A binder for this site on a DUF1036 domain-containing protein from Ahrensiaceae faces a mixed surface. Aromatic and aliphatic side chains lie beside charged ones, along strands whose backbone offers hydrogen bonds. The problem is to cover the nonpolar parts without burying unpaired polar groups. All structures and effects on binding described here are computed predictions, not measurements.

Target: MNRLKKLVMTGAAGLALQALAPLPARADLSVCNTTENLVGVSVGYRDKEMWKSEGWWRIPAGDCAAVIKGSLNARYFYLHAEDSVTGGQWRGPVFMCTSSKEFNIEGLENCFARGHERTGFFEIDTGKQTNWQVRLNPGQARAPGSDTGNDIEEKAPSQ

Starting nanobody: QVQLVESGGGLVQAGGSLRLSCAASGSISSIDIMGWYRQAPGKQREVVATSTSGGDTDYADSVKGRFTISRDNDKNTVDLQMNNLKPEDTADYYCRADVQPGDGPERMYWGQGTQVTVSS

Predicted complex (target, then binder):
Amino acid sequence: MNRLKKLVMTGAAGLALQALAPLPARADLSVCNTTENLVGVSVGYRDKEMWKSEGWWRIPAGDCAAVIKGSLNARYFYLHAEDSVTGGQWRGPVFMCTSSKEFNIEGLENCFARGHERTGFFEIDTGKQTNWQVRLNPGQARAPGSDTGNDIEEKAPSQ
Amino acid sequence: QVQLVESGGGLVQAGGSLRLSCAASGSISSIDIMGWYRQAPGKQREVVATSTSGGDTDYADSVKGRFTISRDNDKNTVDLQMNNLKPEDTADYYCRADVQPGDGPERMYWGQGTQVTVSS
């Protein structure tokens, strides 16, 4: 009788202690969606000697996501984002490969020949800081289509 | 760093000719597409002509048969020969190149522009 009660109490205490595990360190490249719609985000970066692009982080309205976790060890990162309702895009002049579904792509060359898209990313200059936040505001999104004129949107981060 | 420098703009009478030139310099590993764009006052920038590194060319309908793009891959230059110029060709003309700087990702670069004015 008494041993079964002690085993139940011990099991409950063990689960409670696991719920208090330390939170991850705050040292990320974060993207915050300040729009009213779901936004998909892709990131480009150099990992050792290899250029990579990854997507998509699906970020609900008003939410943030860490697209690079941990202390940042590079100065430059690259982002592309799309509003899933309007089709509006946060894009720039730097070309990297993307795909319509979830992807992790190595290399910069021959996007089309490899079955990918050639997509314009904007550059984030972190100044070698170990964390950085980027805000995606509705007024910064541009209509989908070819970019024949200029742009603009190499805005400094909101820090 | 990569730099594009245009030259050859100016004032010309309708029916005349001009040749624009653009040179890319700096830390360049490769250049994919080069081209000429233009922007008239109060209008959006539009493509005029493009050339791939393989020699494929494309032209806006409004300039076909009058303008000729040519590219020198050894000098990293792109020229635009503009013949039979019309007042509606009046604009700032911009060179564009998609350049791989060093071993980084390919990036779109622009020149500062050169003014073309076609008088009637």
């Amino acid at each position: 009788m008494n041993r079964l009660k002690k085993l139940v109490m011990t099991g409950a205490a063990g689960l409670a202690l696991q719920a208090l595990a330390p939170l991850p360190a705050r040292a990320d490249l974060s993207v915050c969606n300040t729009t009213e719609n779901l936004v998909g985000v892709s990131v480009g970066y150099r990992d050792k000697e290899m250029w990579k692009s990854e997507g998509w982080w699906r970020i609900p309205a008003g939410d943030c996501a860490a697209v690079i976790k941990g202390s940042l060890n590079a100065r430059y990162f690259y982002l592309h984002a799309e509003d899933s309702v309007t089709g509006g895009q946060w894009r720039g002049p730097v070309f990297m490969c993307t795909s319509s579904k979830e992807f992790n792509i190595e290399g910069l060359e021959n996007c089309f020949a490899r079955g990918h898209e050639r997509t314009g990313f904007f550059e984030i200059d972190t100044g070698k800081q170990t964390n950085w936040q980027v805000r995606l505001n509705p007024g910064q999104a541009r209509a989908p289509g070819s970019d024949t004129g200029n742009d603009i949107e190499e805005k400094a981060p909101s820090q | 760093q990569v730099q594009l420098v245009e030259s050859g703009g100016g004032l010309v009478q309708a029916g005349g000719s001009l040749r624009l030139s653009c040179a890319a310099s700096g830390s360049i590993s490769s250049i994919d597409i080069m081209g000429w764009y233009r922007q008239a006052p109060g209008k959006q920038r539009e493509v005029v002509a493009t050339s791939t590194s393989g020699g494929d060319t494309d032209y806006a309908d409004s300039v076909k048969g009058r303008f000729t793009i040519s590219r020198d891959n050894d000098k990293n230059t792109v020229d635009l020969q503009m013949n039979n110029l019309k007042p509606e060709d009046t604009a700032d003309y911009y060179c564009r190149a998609d350049v791989q700087p060093g071993d980084g990702p390919e990036r779109m670069y622009w020149g500062q522009g050169t003014q073309v004015t076609v008088s009637s």

Numbering runs sequentially along each chain and follows no antibody scheme. The nanobody binds mainly through CDR3, whose E106 and M108 form backbone hydrogen bonds with target F95 and P93. Each candidate is built from and compared with the reference, the best design so far, which is initially this starting sequence.

## Candidate 1: D98F and E106Y

Together, D98F and E106Y in CDR3 rank far worse. Both original acids form salt bridges with target R118, and neither aromatic replacement can do so. The candidate has no reliably predicted binding mode, and the effects of the two substitutions cannot be separated here.

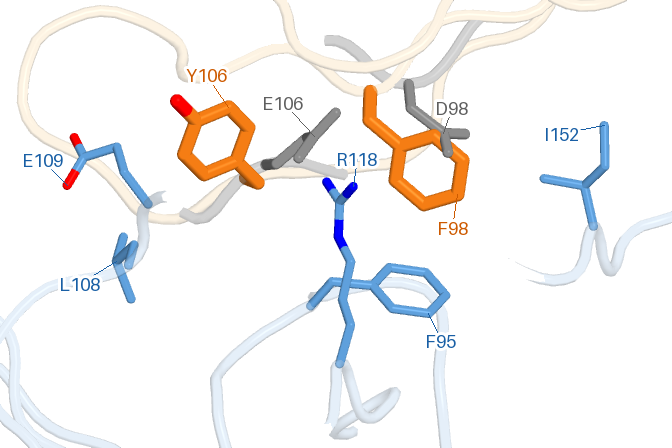
D98F and E106Y near target F95 and R118, with old side chains in gray, new ones in orange and target residues in blue. These views use one predicted model apiece and draw its polar contacts as dashes; the text counts only contacts that most of the models share.

## Candidate 2: D98L

D98L leaves the ranking about level, so the reference stays. Leucine still rests against target F95 but gives up the salt bridge to R118, and binder M108 loses touch with F95. Binder R96 no longer lies near the like-charged R118, which may offset these losses.

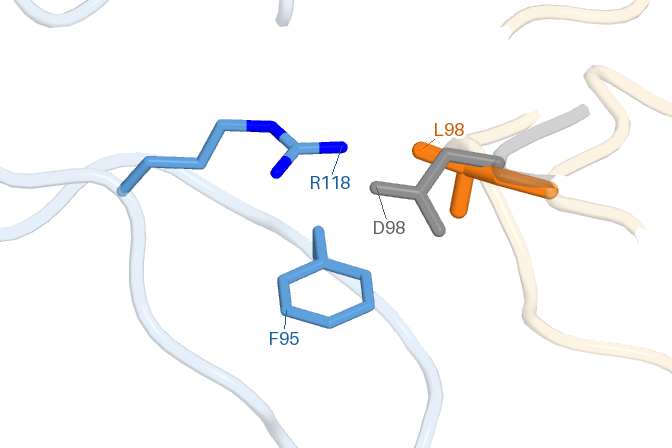
D98L with target F95 and R118.

## Candidate 3: E106Y

On its own, E106Y is expected to reduce affinity. Tyrosine keeps the backbone bond to target F95 and takes over contact with target L108 from binder P105, but drops the salt bridge to R118. New contacts elsewhere, including one between binder D32 and R118, apparently do not compensate.

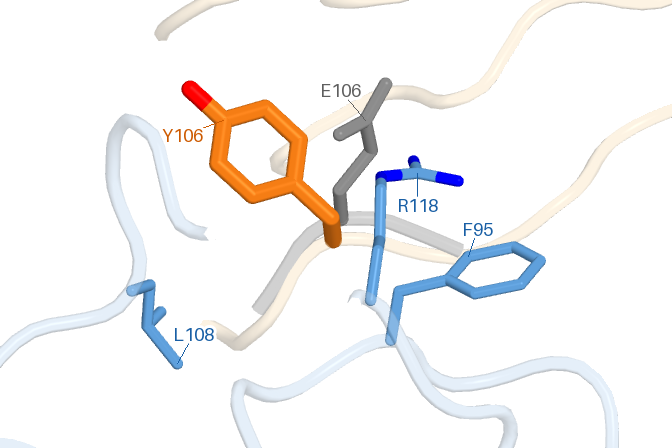
E106Y with target F95, L108 and R118.

## Candidate 4: P105W

With P105W, the candidate ranks much worse. This CDR3 proline nestles among target W51, V94 and L108, whereas the tryptophan variant cannot be placed with confidence. A large ring may overfill that space, and the loop also loses proline's rigidity.

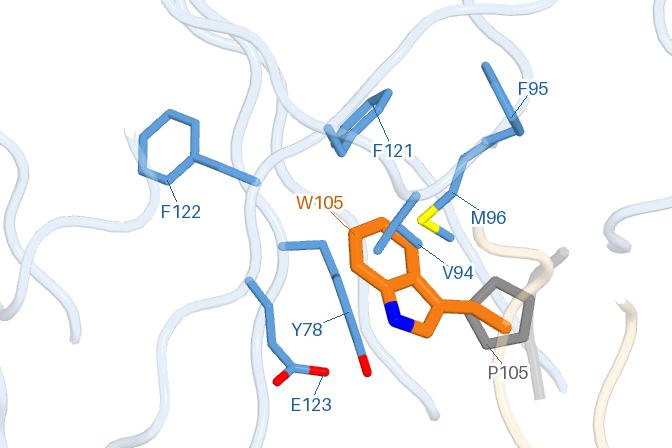
P105W overlaid on the reference pose, near target Y78, V94 and M96.

## Candidate 5: E106Q

E106Q is predicted to leave affinity essentially unchanged and is not kept. Glutamine retains the backbone bond to target F95, leans against that residue and replaces the salt bridge to R118 with a hydrogen bond. A neutral polar partner for the arginine seems sufficient here.

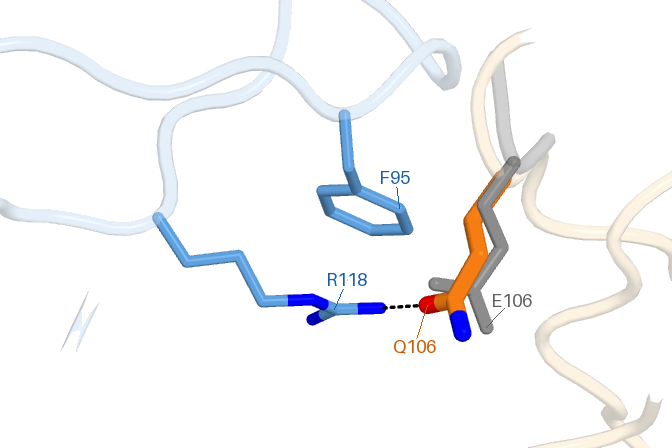
E106Q with target F95 and R118.

## Candidate 6: D32S and R107D

Combining D32S in CDR1 with R107D in CDR3 ranks far worse, with no dependable pose. D32 only grazes target R118, while R107 lies along target P93 and V94 and pairs with E123. Putting an acid near E123 is a plausible cause, though neither substitution is tested alone.

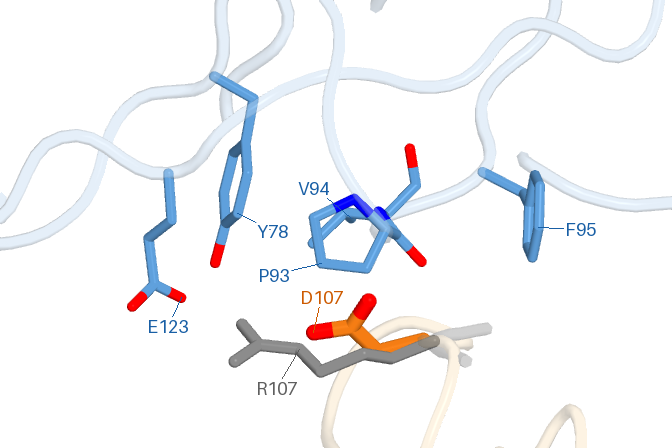
R107D overlaid on the reference pose, near target P93, V94 and E123.

## Candidate 7: R107F

R107F is expected to reduce affinity sharply. Arginine offers a flexible hydrocarbon stem to target P93 and V94 and a charged tip to E123. Phenylalanine is rigid and uncharged, and the uncertain placement of this variant suggests that nonpolar bulk is a poor substitute.

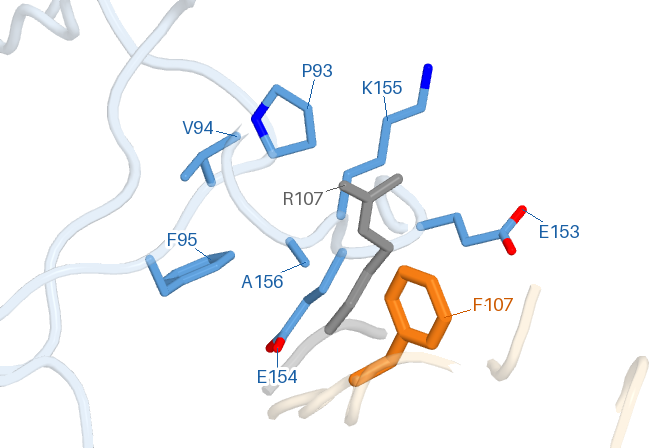
R107F with target P93, V94 and F95.

## Candidate 8: D103E and P105F

The CDR3 pair D103E and P105F ranks far below the reference and yields no trustworthy complex. D103 normally forms a salt bridge with target R46 and a backbone hydrogen bond to W51. Glutamate preserves the charge, so suspicion falls on the ring replacing proline, although this candidate cannot settle that.

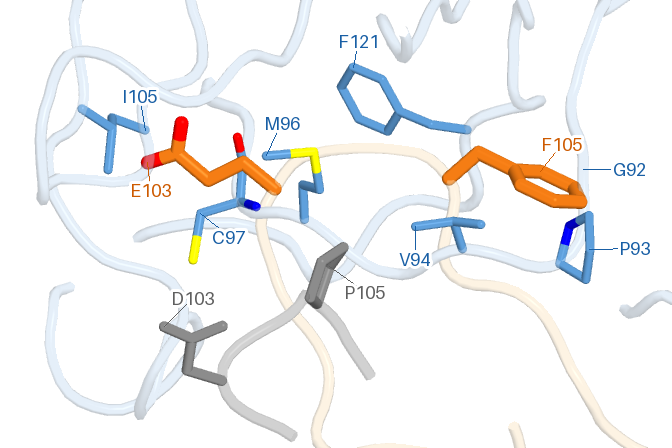
D103E and P105F overlaid on the reference pose, near target P93, V94 and M96.

## Candidate 9: P105H and R107P

A large reduction in affinity is expected from P105H with R107P. Both original residues touch target V94, and the variant's position is unresolved. Besides removing the partner of target E123, proline at 107 may distort the backbone between the hydrogen-bonded binder positions 106 and 108. Either substitution could be responsible.

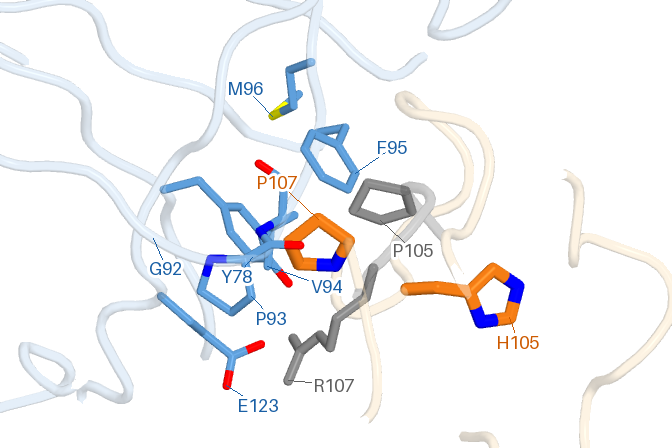
P105H and R107P overlaid on the reference pose, near target P93, V94 and E123.

## Candidate 10: D103W

D103W ranks about the same as the reference and is set aside. The salt bridge to target R46 and the backbone bond to W51 give way to tryptophan lying against R46. Aromatic rings can interact favorably with arginine, which may make this an even trade.

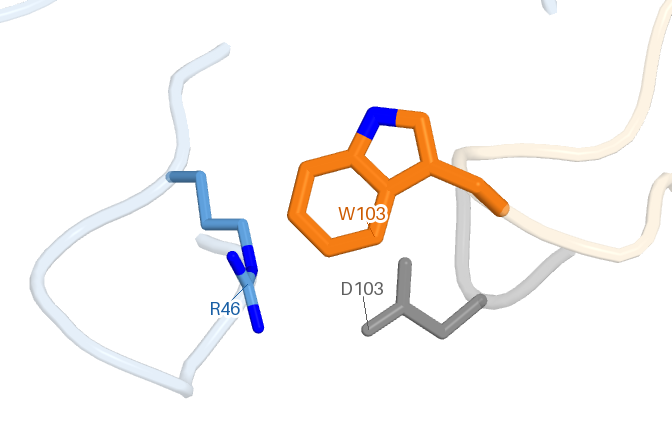
D103W with target R46.

## Candidate 11: E106W

For E106W, the ranking is much worse. Tryptophan keeps the backbone bond to target F95 and presses against that residue, but the salt bridge to R118 disappears. Alongside the tyrosine and glutamine results, this suggests that the position prefers a modest polar side chain able to engage R118.

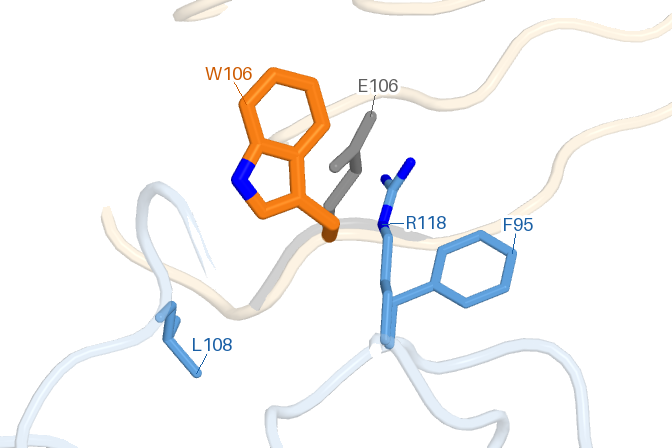
E106W with target F95, L108 and R118.

## Candidate 12: D98G

D98G is expected to reduce affinity. Glycine holds on to neither target F95 nor R118, and the nanobody shifts. Since leucine is tolerated without the salt bridge, the likelier cost is the lost contact with F95 or added loop flexibility.

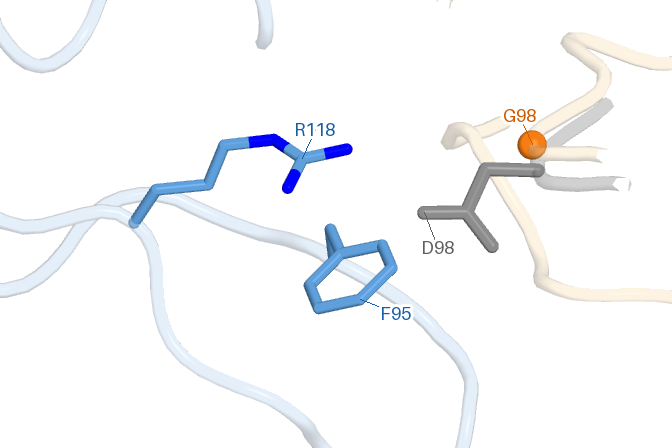
D98G with target F95 and R118.

## Candidate 13: P105Y

P105Y ranks far worse. As with tryptophan, proline's fit against target W51, V94 and L108 gives way to an undetermined binding mode. Both single substitutions point to a need for compactness, rigidity or both.

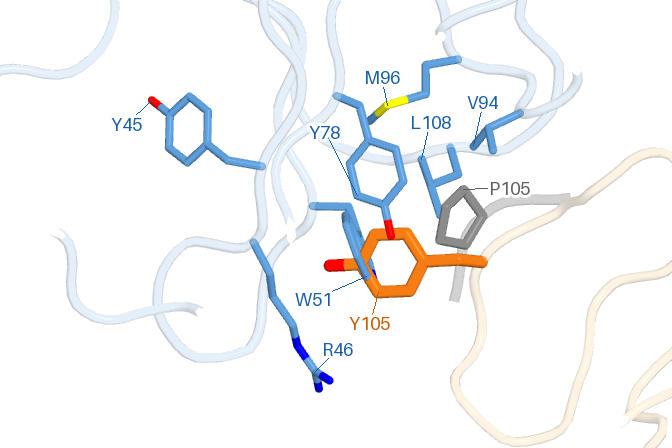
P105Y overlaid on the reference pose, near target W51, V94 and L108.

## Candidate 14: G104H and M108Y

G104H with M108Y, both in CDR3, is expected to enhance affinity, and this candidate becomes the reference. Glycine only brushes target W51 and L108, whereas histidine meets target Y76. Tyrosine preserves methionine's contacts with target P93 and F95, including the backbone bond, and also reaches G92 and hydrogen-bonds to D151.

A ring tipped with a hydroxyl plausibly suits a nonpolar patch bordered by an acid, but the credit belongs to the pair. Elsewhere, binder R96 is no longer close to target R118, and binder R107 loses its salt bridge to E123.

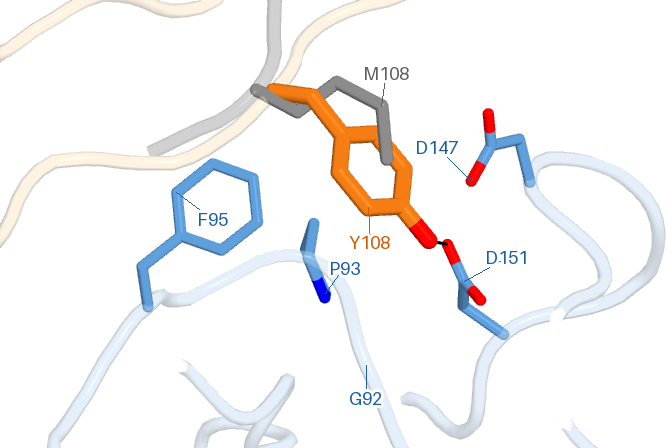
M108Y with target G92, P93, F95, D147 and D151.

## Candidate 15: D103Y

Added to the new reference, D103Y ranks far worse. It removes the salt bridge to target R46, and no convincing pose emerges. The contacts do not explain why tryptophan is tolerated earlier, although the neighboring binder residue is now histidine rather than glycine.

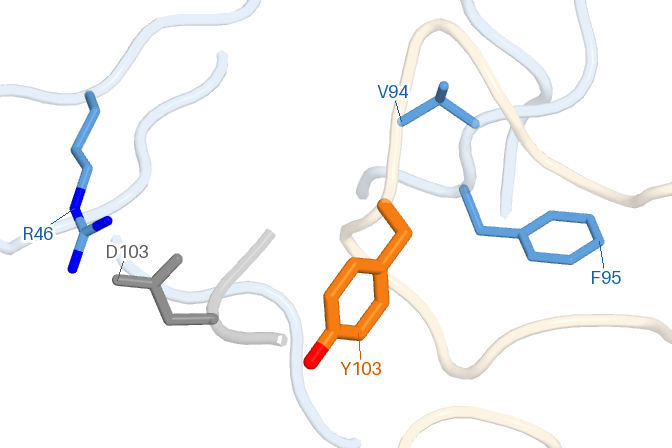
D103Y overlaid on the reference pose, near target R46, V94 and F95.

## Candidate 16: E106D

E106D ranks better and is carried forward along with H104 and Y108. Aspartate keeps glutamate's interactions with target F95 and R118, so the shorter side chain may act by reseating the loop. Binder H104 moves from target Y76 to W51, P105 reaches target M96, and framework R45 gains a backbone hydrogen bond to target T148. Meanwhile, binder D98 loses contact with F95, and D103 loses its salt bridge to target R46.

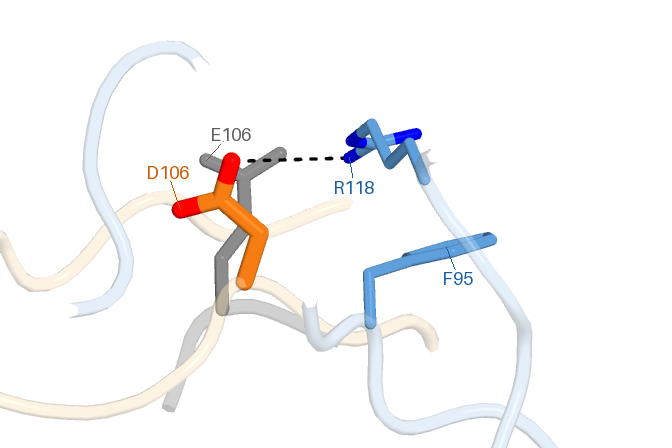
E106D with target F95 and R118.

## Candidate 17: D103F

D103F is expected to reduce affinity greatly, with the complex again poorly defined. In the reference, D103 makes a backbone hydrogen bond to target W51 but no salt bridge, so lost charge pairing is an unlikely explanation. The loop containing H104 may accommodate a ring here poorly.

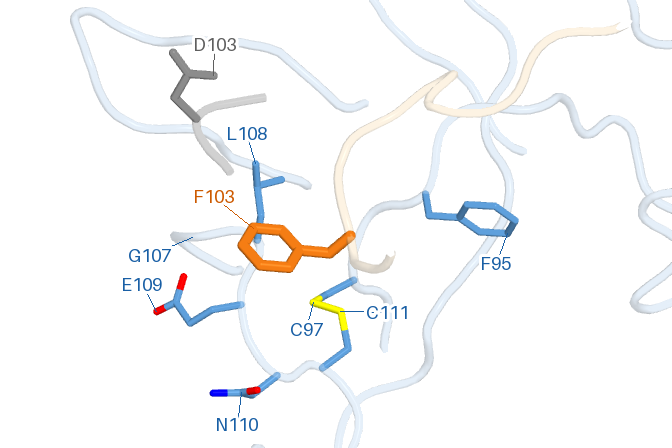
D103F overlaid on the reference pose, near target F95 and L108.

## What the predictions favor

The best design is candidate 16, carrying G104H, E106D and M108Y. It ranks far better than the start, and its interface is confidently predicted.

Final nanobody: QVQLVESGGGLVQAGGSLRLSCAASGSISSIDIMGWYRQAPGKQREVVATSTSGGDTDYADSVKGRFTISRDNDKNTVDLQMNNLKPEDTADYYCRADVQPGDHPDRYYWGQGTQVTVSS

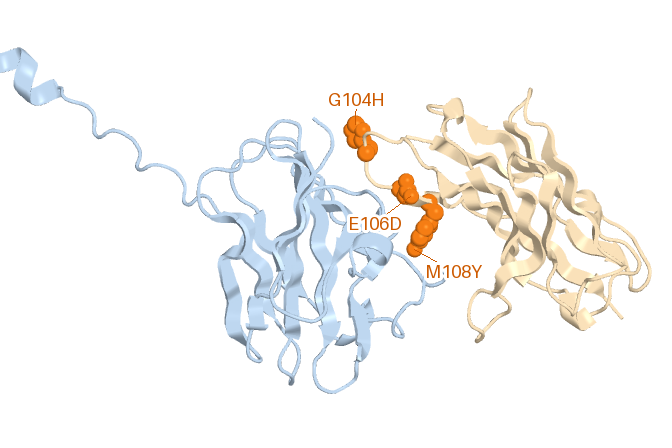
The final complex, with the target in pale blue, the binder in pale orange and side chains that differ from the start as orange spheres.

The predictions favor a CDR3 whose positions 106 and 108 pair with the backbone of target F95 and P93. Position 105 suits a compact proline among target W51, V94, M96 and L108. Position 106 suits a small polar partner for target R118, with aspartate the best tried. At 107, arginine covers target P93 and V94 and, in the final design, again pairs with E123.

Histidine at 104 and tyrosine at 108 are favored as a pair, the former against target W51 and the latter spanning P93 and F95 while hydrogen-bonding to D151 and the backbone of D147. Binder R96 and framework Y37, R45 and W110 also engage the target loop from D147 to D151.

The substitutions to avoid are aromatic rings at binder positions 105, 106 and 107, glycine at 98, and tyrosine or phenylalanine at 103 in the improved loop. On this site, the modelled gains come from preserving the backbone pairing and fitting the side chains around it, while added bulk alone is usually costly.